The target is the flagellar biosynthesis regulator FlaF.

Target sequence: MSEALLSAQASTPVQPGASAPRPAGVNAYARRRSAKQQEAEVFARATRSLREAMGTDPAPMAVARAVADNRRLWDAVNIAVMDPTNQLPRELRAQIASIARAVLRECGEEKPDLSFIADMNEQVAGGLWS

Starting nanobody, numbered sequentially like the target: EVQLVESGGGLVQPGGSLRLSCTTSTSLSNVLMGGWYRQAPGKQRELVASITSSGRTDYADSMKGRFTISRDNARNTVFLEMNNLTTEDTAVYYCNALIRIEGGGLVWYWGQGTQVTVSS

All structures and binding outcomes here are computed, and none has been tested experimentally.

What follows from the nanobody swaps Asp58Tyr, Tyr59Phe, Arg100Gln and Leu106Ile? In the starting design, the incumbent, Asp58 and Arg100 form salt bridges with FlaF's Arg101 and Asp119, respectively. Tyr59 grazes its Arg101, and Leu106 rests against its Asp119 and Gln123.

Prediction: The mutant is predicted to bind far worse, so the incumbent stays. No reliable binding pose emerges. Removing both charge pairs may be costly, but no swap can be singled out.

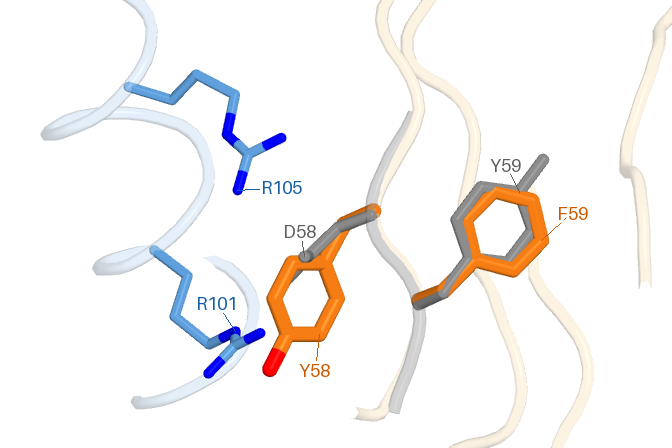
Asp58Tyr and Tyr59Phe on the earlier pose near FlaF's Arg101 and Arg105, with old side chains gray, new ones orange and target residues blue. Each close-up shows one of several predicted models, with close polar atoms joined by dashes; a bond that most other predictions lack is treated as absent in the text.

How do Ser53Phe, Ser54Arg and Arg56Tyr in CDR2 affect binding? Ser53 only brushes FlaF's Phe116, and Ser54 its Glu106 and Asp113, while Arg56 forms salt bridges with both glutamates, Glu106 and Glu109.

Prediction: These swaps are predicted to strengthen binding, and all join the incumbent. Arg54 takes over the salt bridges, Tyr56 lies against FlaF's Arg105 and hydrogen-bonds to Glu109, and Phe53 meets its Asp113 and Phe116. The loop probably benefits from burying more surface while keeping a positive charge at this acidic patch.

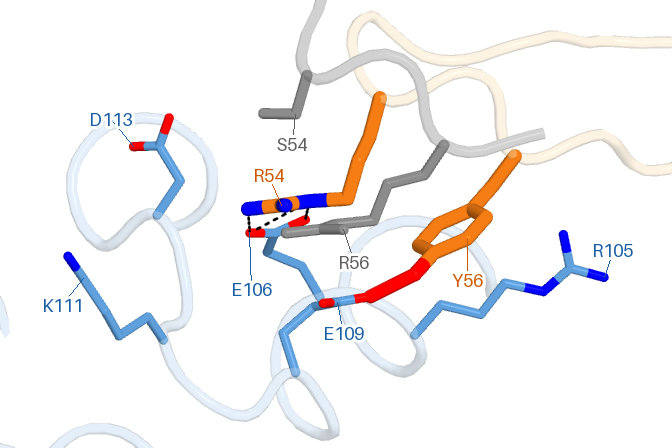
Arg56Tyr and Ser54Arg beside FlaF's Arg105, Glu106 and Glu109.

What happens with Leu32Ile, Ser50Arg and Leu106Tyr? Leu32 in CDR1 touches FlaF's Phe116 and Asp119, Ser50 in CDR2 hydrogen-bonds to its Ser98, and Leu106 in CDR3 contacts its Asp119 and Gln123.

Prediction: The mutant is predicted to bind much more weakly and is dropped. Tyr106 adds hydrogen bonds to FlaF's Asp119 and Gln123, but Ile32 loses Asp119. Arg50 still bonds to Ser98 yet sits near FlaF's Arg101, where repulsion may outweigh the gains.

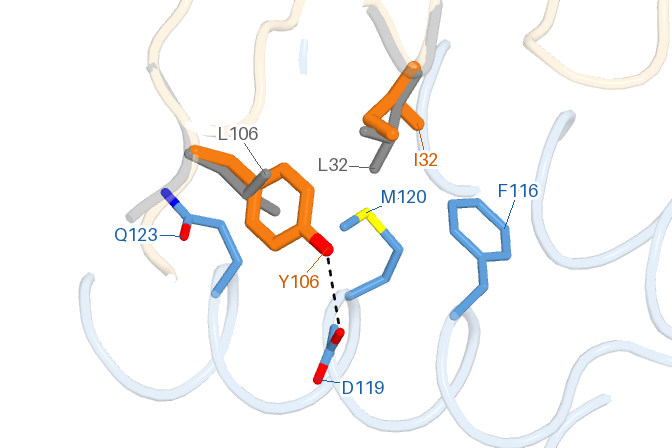
Leu106Tyr and Leu32Ile near FlaF's Phe116, Asp119 and Gln123, with the old binder laid onto the new pose.

How does a mutant with Arg54Leu and Leu98Ile compare? Arg54 pairs with FlaF's Glu106 and Glu109, and Leu98 in CDR3 nestles against its Met120 and Gln123.

Prediction: The pair is predicted to diminish binding sharply, leaving the incumbent in place. The mutant has no dependable pose. Leucine cannot complement the glutamates' charge, a plausible cause, though isoleucine's different branching could also matter.

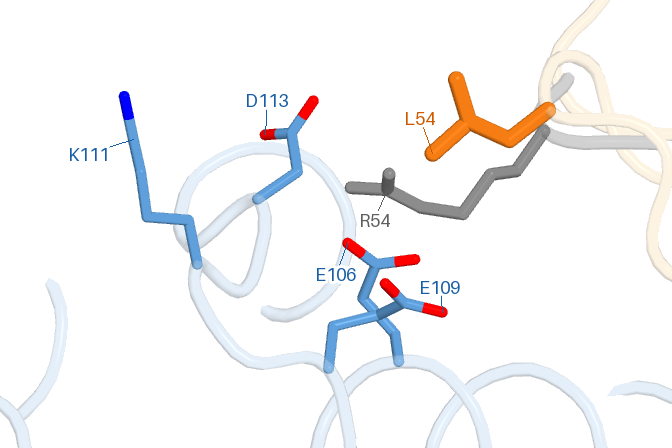
Arg54Leu on the earlier pose near FlaF's Glu106 and Glu109.

What do Leu32Phe, Met33Glu and Arg54Lys do? Leu32 touches FlaF's Phe116 and Asp119, Met33 covers its Ser98 and Ile99, and Arg54 pairs with its Glu106 and Glu109.

Prediction: They are predicted to weaken binding greatly and are discarded. Phe32 shifts to FlaF's Asp119 and Met120, and Lys54 pairs with Glu106 and Asp113. Glu33 hydrogen-bonds to Ser98 but leaves Ile99, suggesting that a charge suits this partly hydrophobic spot poorly.

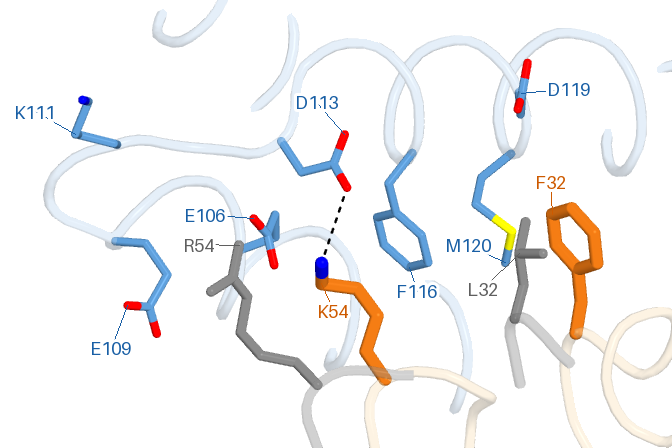
Arg54Lys and Leu32Phe with FlaF's Glu106, Asp113, Asp119 and Met120.

What if Leu32Phe comes with Tyr56Gln, Asn96Leu and Trp108Tyr? Leu32 contacts FlaF's Phe116 and Asp119, and Tyr56 its Arg105 and Glu109. In CDR3, Asn96 skims FlaF's Gln95 and Trp108 leans on its Ile99.

Prediction: This mutant is predicted to bind far worse and is set aside. It finds no trustworthy pose, so contacts cannot explain the result.

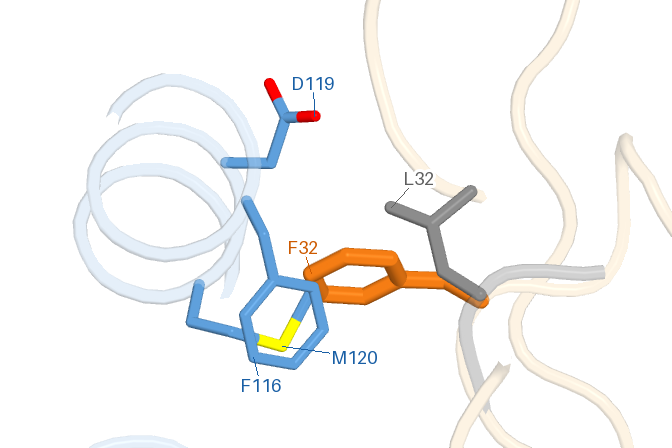
Leu32Phe on the earlier pose near FlaF's Phe116, Asp119 and Met120.

How do Leu106Val and Trp108Asp in CDR3 fare? Leu106 lies against FlaF's Asp119 and Gln123, and Trp108 against its Ile99.

Prediction: The mutant is predicted to bind more tightly and becomes the incumbent. Val106 keeps leucine's partners, while Asp108 barely reaches FlaF. The nanobody's Leu98 now touches FlaF's Ile99, and its Phe53 reaches Glu106. Smaller side chains may let the neighbors settle closer, although neither swap is tested alone.

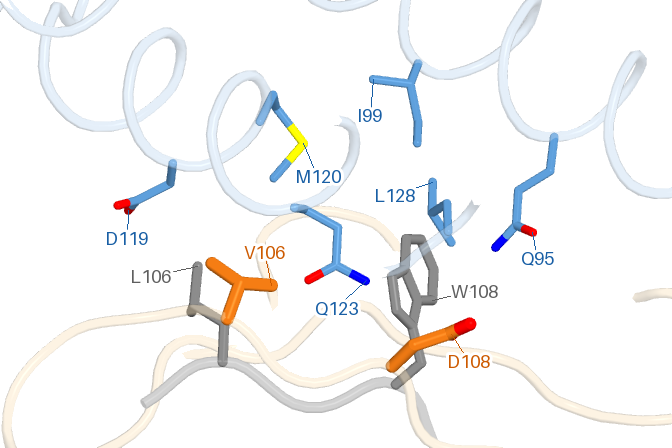
Leu106Val and Trp108Asp near FlaF's Gln95, Ile99, Asp119 and Gln123.

What is the effect of Phe53Ser, Tyr56Arg, Ile99Val and Val106Leu? Phe53 contacts FlaF's Glu106, Asp113 and Phe116, Tyr56 its Arg105 and Glu109, and Val106 its Asp119 and Gln123. The nanobody's own Ile99 has no lasting target contact.

Prediction: The swaps are predicted to weaken binding severely, and none is kept. Arg56 forms a salt bridge with FlaF's Glu109, Leu106 shifts toward Met120, and Val99 stays clear of the target. Ser53 hardly touches Phe116, so lost aromatic packing is a likely contributor.

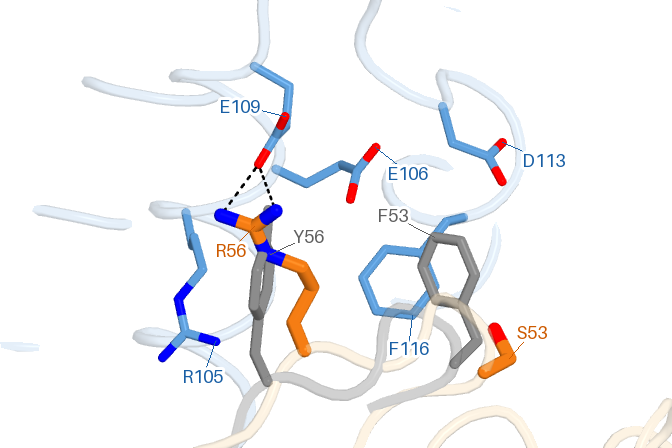
Tyr56Arg and Phe53Ser beside FlaF's Arg105, Glu109 and Phe116.

What comes of Leu32Tyr and Met33Leu in CDR1? Leu32 touches FlaF's Phe116, Asp119 and Met120, while Met33 spans its Ser98, Ile99, Ala102 and Phe116.

Prediction: Binding is predicted to stay about the same, and the incumbent holds. Tyr32 adds a hydrogen bond to FlaF's Asp119, but the nanobody's Arg100 loses its salt bridge there, and the shorter Leu33 keeps only Ser98 and Ile99. Gains and losses may cancel.

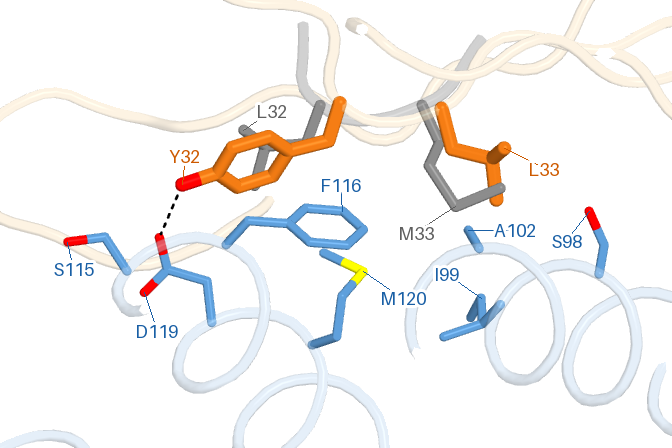
Leu32Tyr and Met33Leu with FlaF's Ser98, Ile99, Phe116 and Asp119.

What about Leu32Tyr with Asp108Trp? Leu32 contacts FlaF's Phe116, Asp119 and Met120, and Asp108 just grazes its Gln95 and Gln123.

Prediction: Little change in binding is predicted, so neither swap is adopted. Tyr32 again bonds to FlaF's Asp119, and Trp108 covers Gln95 and Ile99. The nanobody's Met33 and Thr52 lose FlaF's Ala102, and its Ser50 loses Ser98, perhaps offsetting those gains.

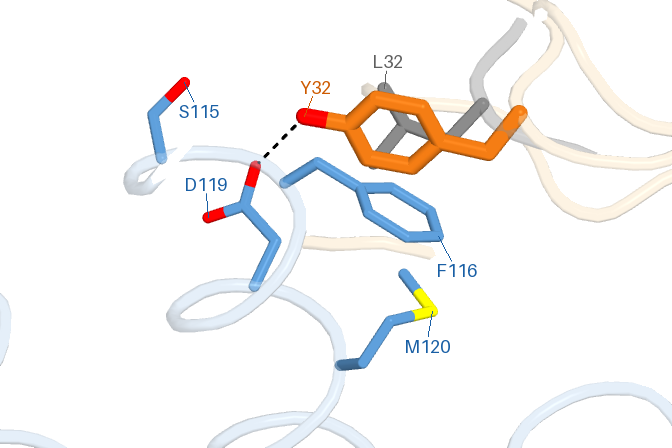
Leu32Tyr near FlaF's Phe116, Asp119 and Met120.

How does binding respond to Met33Val and Asn96Ser? Met33 reaches FlaF's Ser98, Ile99, Ala102 and Phe116, whereas Asn96 only brushes its Gln95.

Prediction: The mutant is predicted to bind much worse and is not retained. Val33 merely skims FlaF's Phe116 and Met120, and Ser96 makes no steady contact. Valine is probably too short to fill methionine's space.

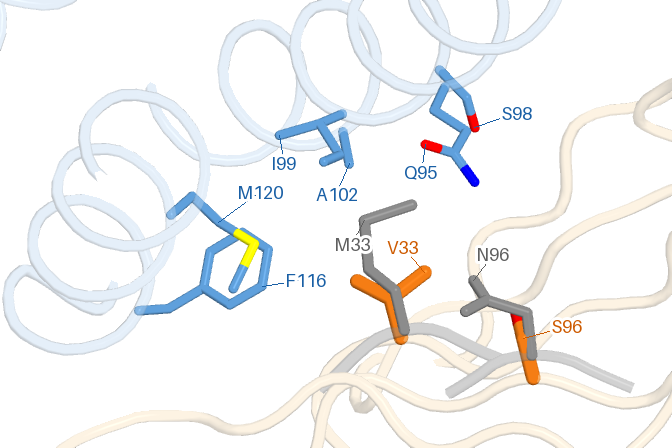
Met33Val and Asn96Ser near FlaF's Gln95, Ser98, Ile99 and Ala102.

Where do Leu32Phe, Phe53Tyr, Asp58Gln and Leu98Ile lead? Leu32 meets FlaF's Phe116, Asp119 and Met120, and Phe53 its Glu106, Asp113 and Phe116. Asp58 pairs with its Arg101, and Leu98 touches its Ile99, Met120 and Gln123.

Prediction: Together they are predicted to diminish binding, and the incumbent remains. Phe32 keeps the same partners, Tyr53 hydrogen-bonds to FlaF's Asp113 but leaves Glu106, and Ile98 loses Gln123. Gln58 trades the salt bridge for a hydrogen bond to Ser98's backbone. The new bonds may not repay the lost contacts.

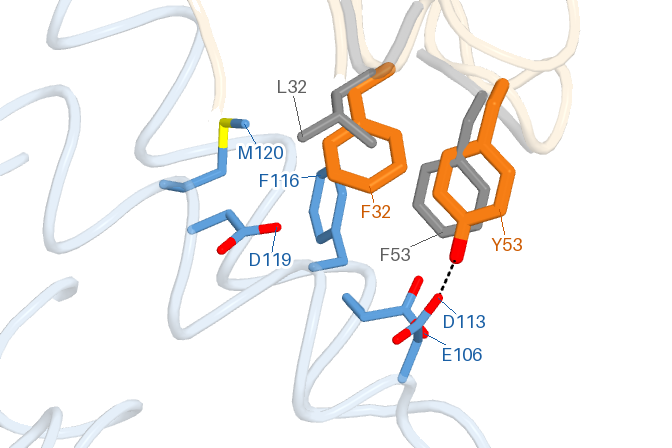
Leu32Phe and Phe53Tyr with FlaF's Asp113, Phe116 and Met120.

What results from combining Leu32Tyr, Met33Leu, Asp58Tyr and Asp108Trp? Leu32 touches FlaF's Phe116, Asp119 and Met120, and Met33 its Ser98, Ile99, Ala102 and Phe116. Asp58 pairs with its Arg101, while Asp108 barely reaches its Gln95 and Gln123.

Prediction: The combination is predicted to boost binding and takes over as incumbent. Tyr32 bonds to FlaF's Asp119, Leu33 covers Ser98 and Ile99, Tyr58 rests against Arg101, and Trp108 meets Gln95 and Ile99. The nanobody's framework residues Tyr37 and Trp110 gain FlaF's Ala94 and Glu91, respectively. Broader aromatic packing may explain the gain. Tyr58 also appeared in the first mutant, so its value may depend on its neighbors.

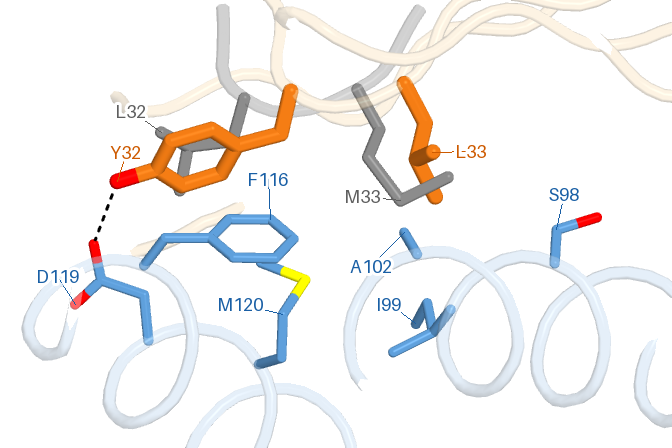
Leu32Tyr and Met33Leu beside FlaF's Ser98, Ile99, Phe116 and Asp119.

How do Phe53Arg and Trp108Asp change things? Phe53 sits against FlaF's Phe116, and Trp108 against its Gln95 and Ile99.

Prediction: The mutant is predicted to bind more weakly, so both aromatics stay. Arg53 gains a salt bridge with FlaF's Asp113 but gives up Phe116, and Asp108 makes only glancing contact. Since an earlier mutant with Asp108 was predicted to bind better, losing Phe53 is the likelier cause, though unproven.

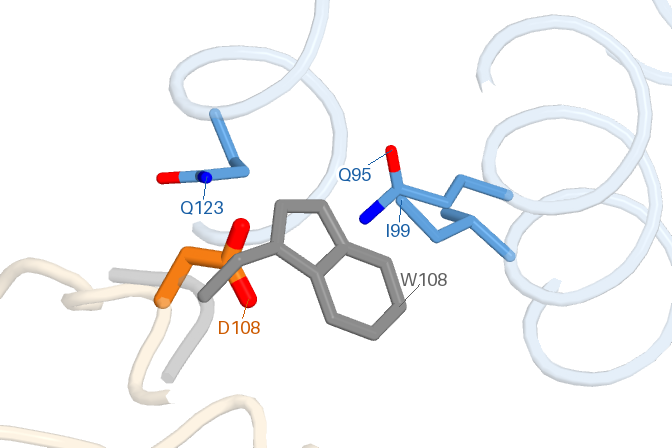
Trp108Asp near FlaF's Gln95, Ile99 and Gln123.

What happens with Tyr32Asn, Tyr58His and Asn96His? Tyr32 touches FlaF's Phe116 and Met120 and hydrogen-bonds to its Asp119, Tyr58 lies against its Arg101, and Asn96 grazes its Gln95.

Prediction: These swaps are predicted to weaken binding substantially and are not carried forward. His58 hydrogen-bonds to FlaF's Arg101 and His96 contacts Gln95, but Asn32 loses Asp119. Smaller polar side chains may replace the tyrosines' broad surfaces poorly.

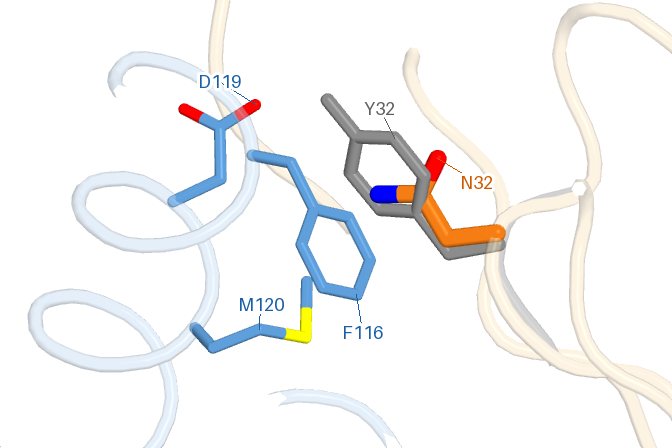
Tyr32Asn near FlaF's Phe116, Asp119 and Met120.

The best design overall carries Leu32Tyr, Met33Leu, Ser53Phe, Ser54Arg, Arg56Tyr, Asp58Tyr and Leu106Val, and is predicted to bind far better than the start.

Final sequence: EVQLVESGGGLVQPGGSLRLSCTTSTSLSNVYLGGWYRQAPGKQRELVASITFRGYTYYADSMKGRFTISRDNARNTVFLEMNNLTTEDTAVYYCNALIRIEGGGVVWYWGQGTQVTVSS

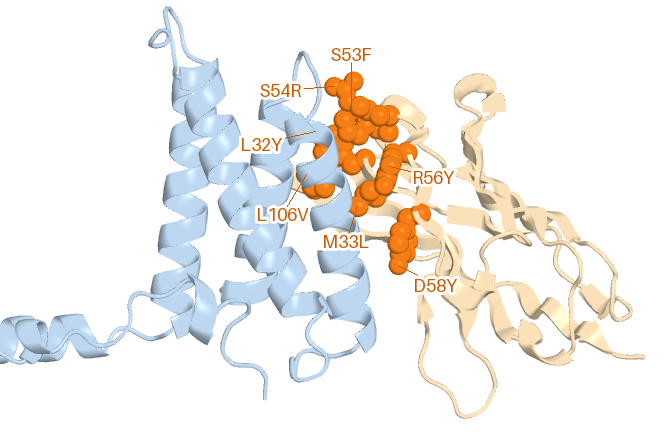
The final complex, with FlaF pale blue, the nanobody pale orange and side chains that differ from the start as orange spheres.

Against FlaF's largely helical surface, the predictions favor broad packing with well-placed charges. In CDR2, they favor Arg54 at FlaF's Glu106 and Glu109, Phe53 at its Phe116, and Tyr56 and Tyr58 along its Arg105 and Arg101. In CDR1, they favor Tyr32 at FlaF's Phe116, Asp119 and Met120, with leucine or methionine at 33 covering its Ser98 and Ile99. In CDR3, Leu98 and a compact Val106 suit FlaF's Met120 and Gln123, while position 108 accepts tryptophan or aspartate, depending on context. The framework's Arg45 and Glu46 add salt bridges to FlaF's Glu91 and Arg90.

The predictions disfavor arginine at nanobody position 50, short or charged side chains at 33, isoleucine at 98, and replacing Phe53, Arg54 or Asn96. Each of these appeared only alongside other swaps, so the individual warnings are tentative.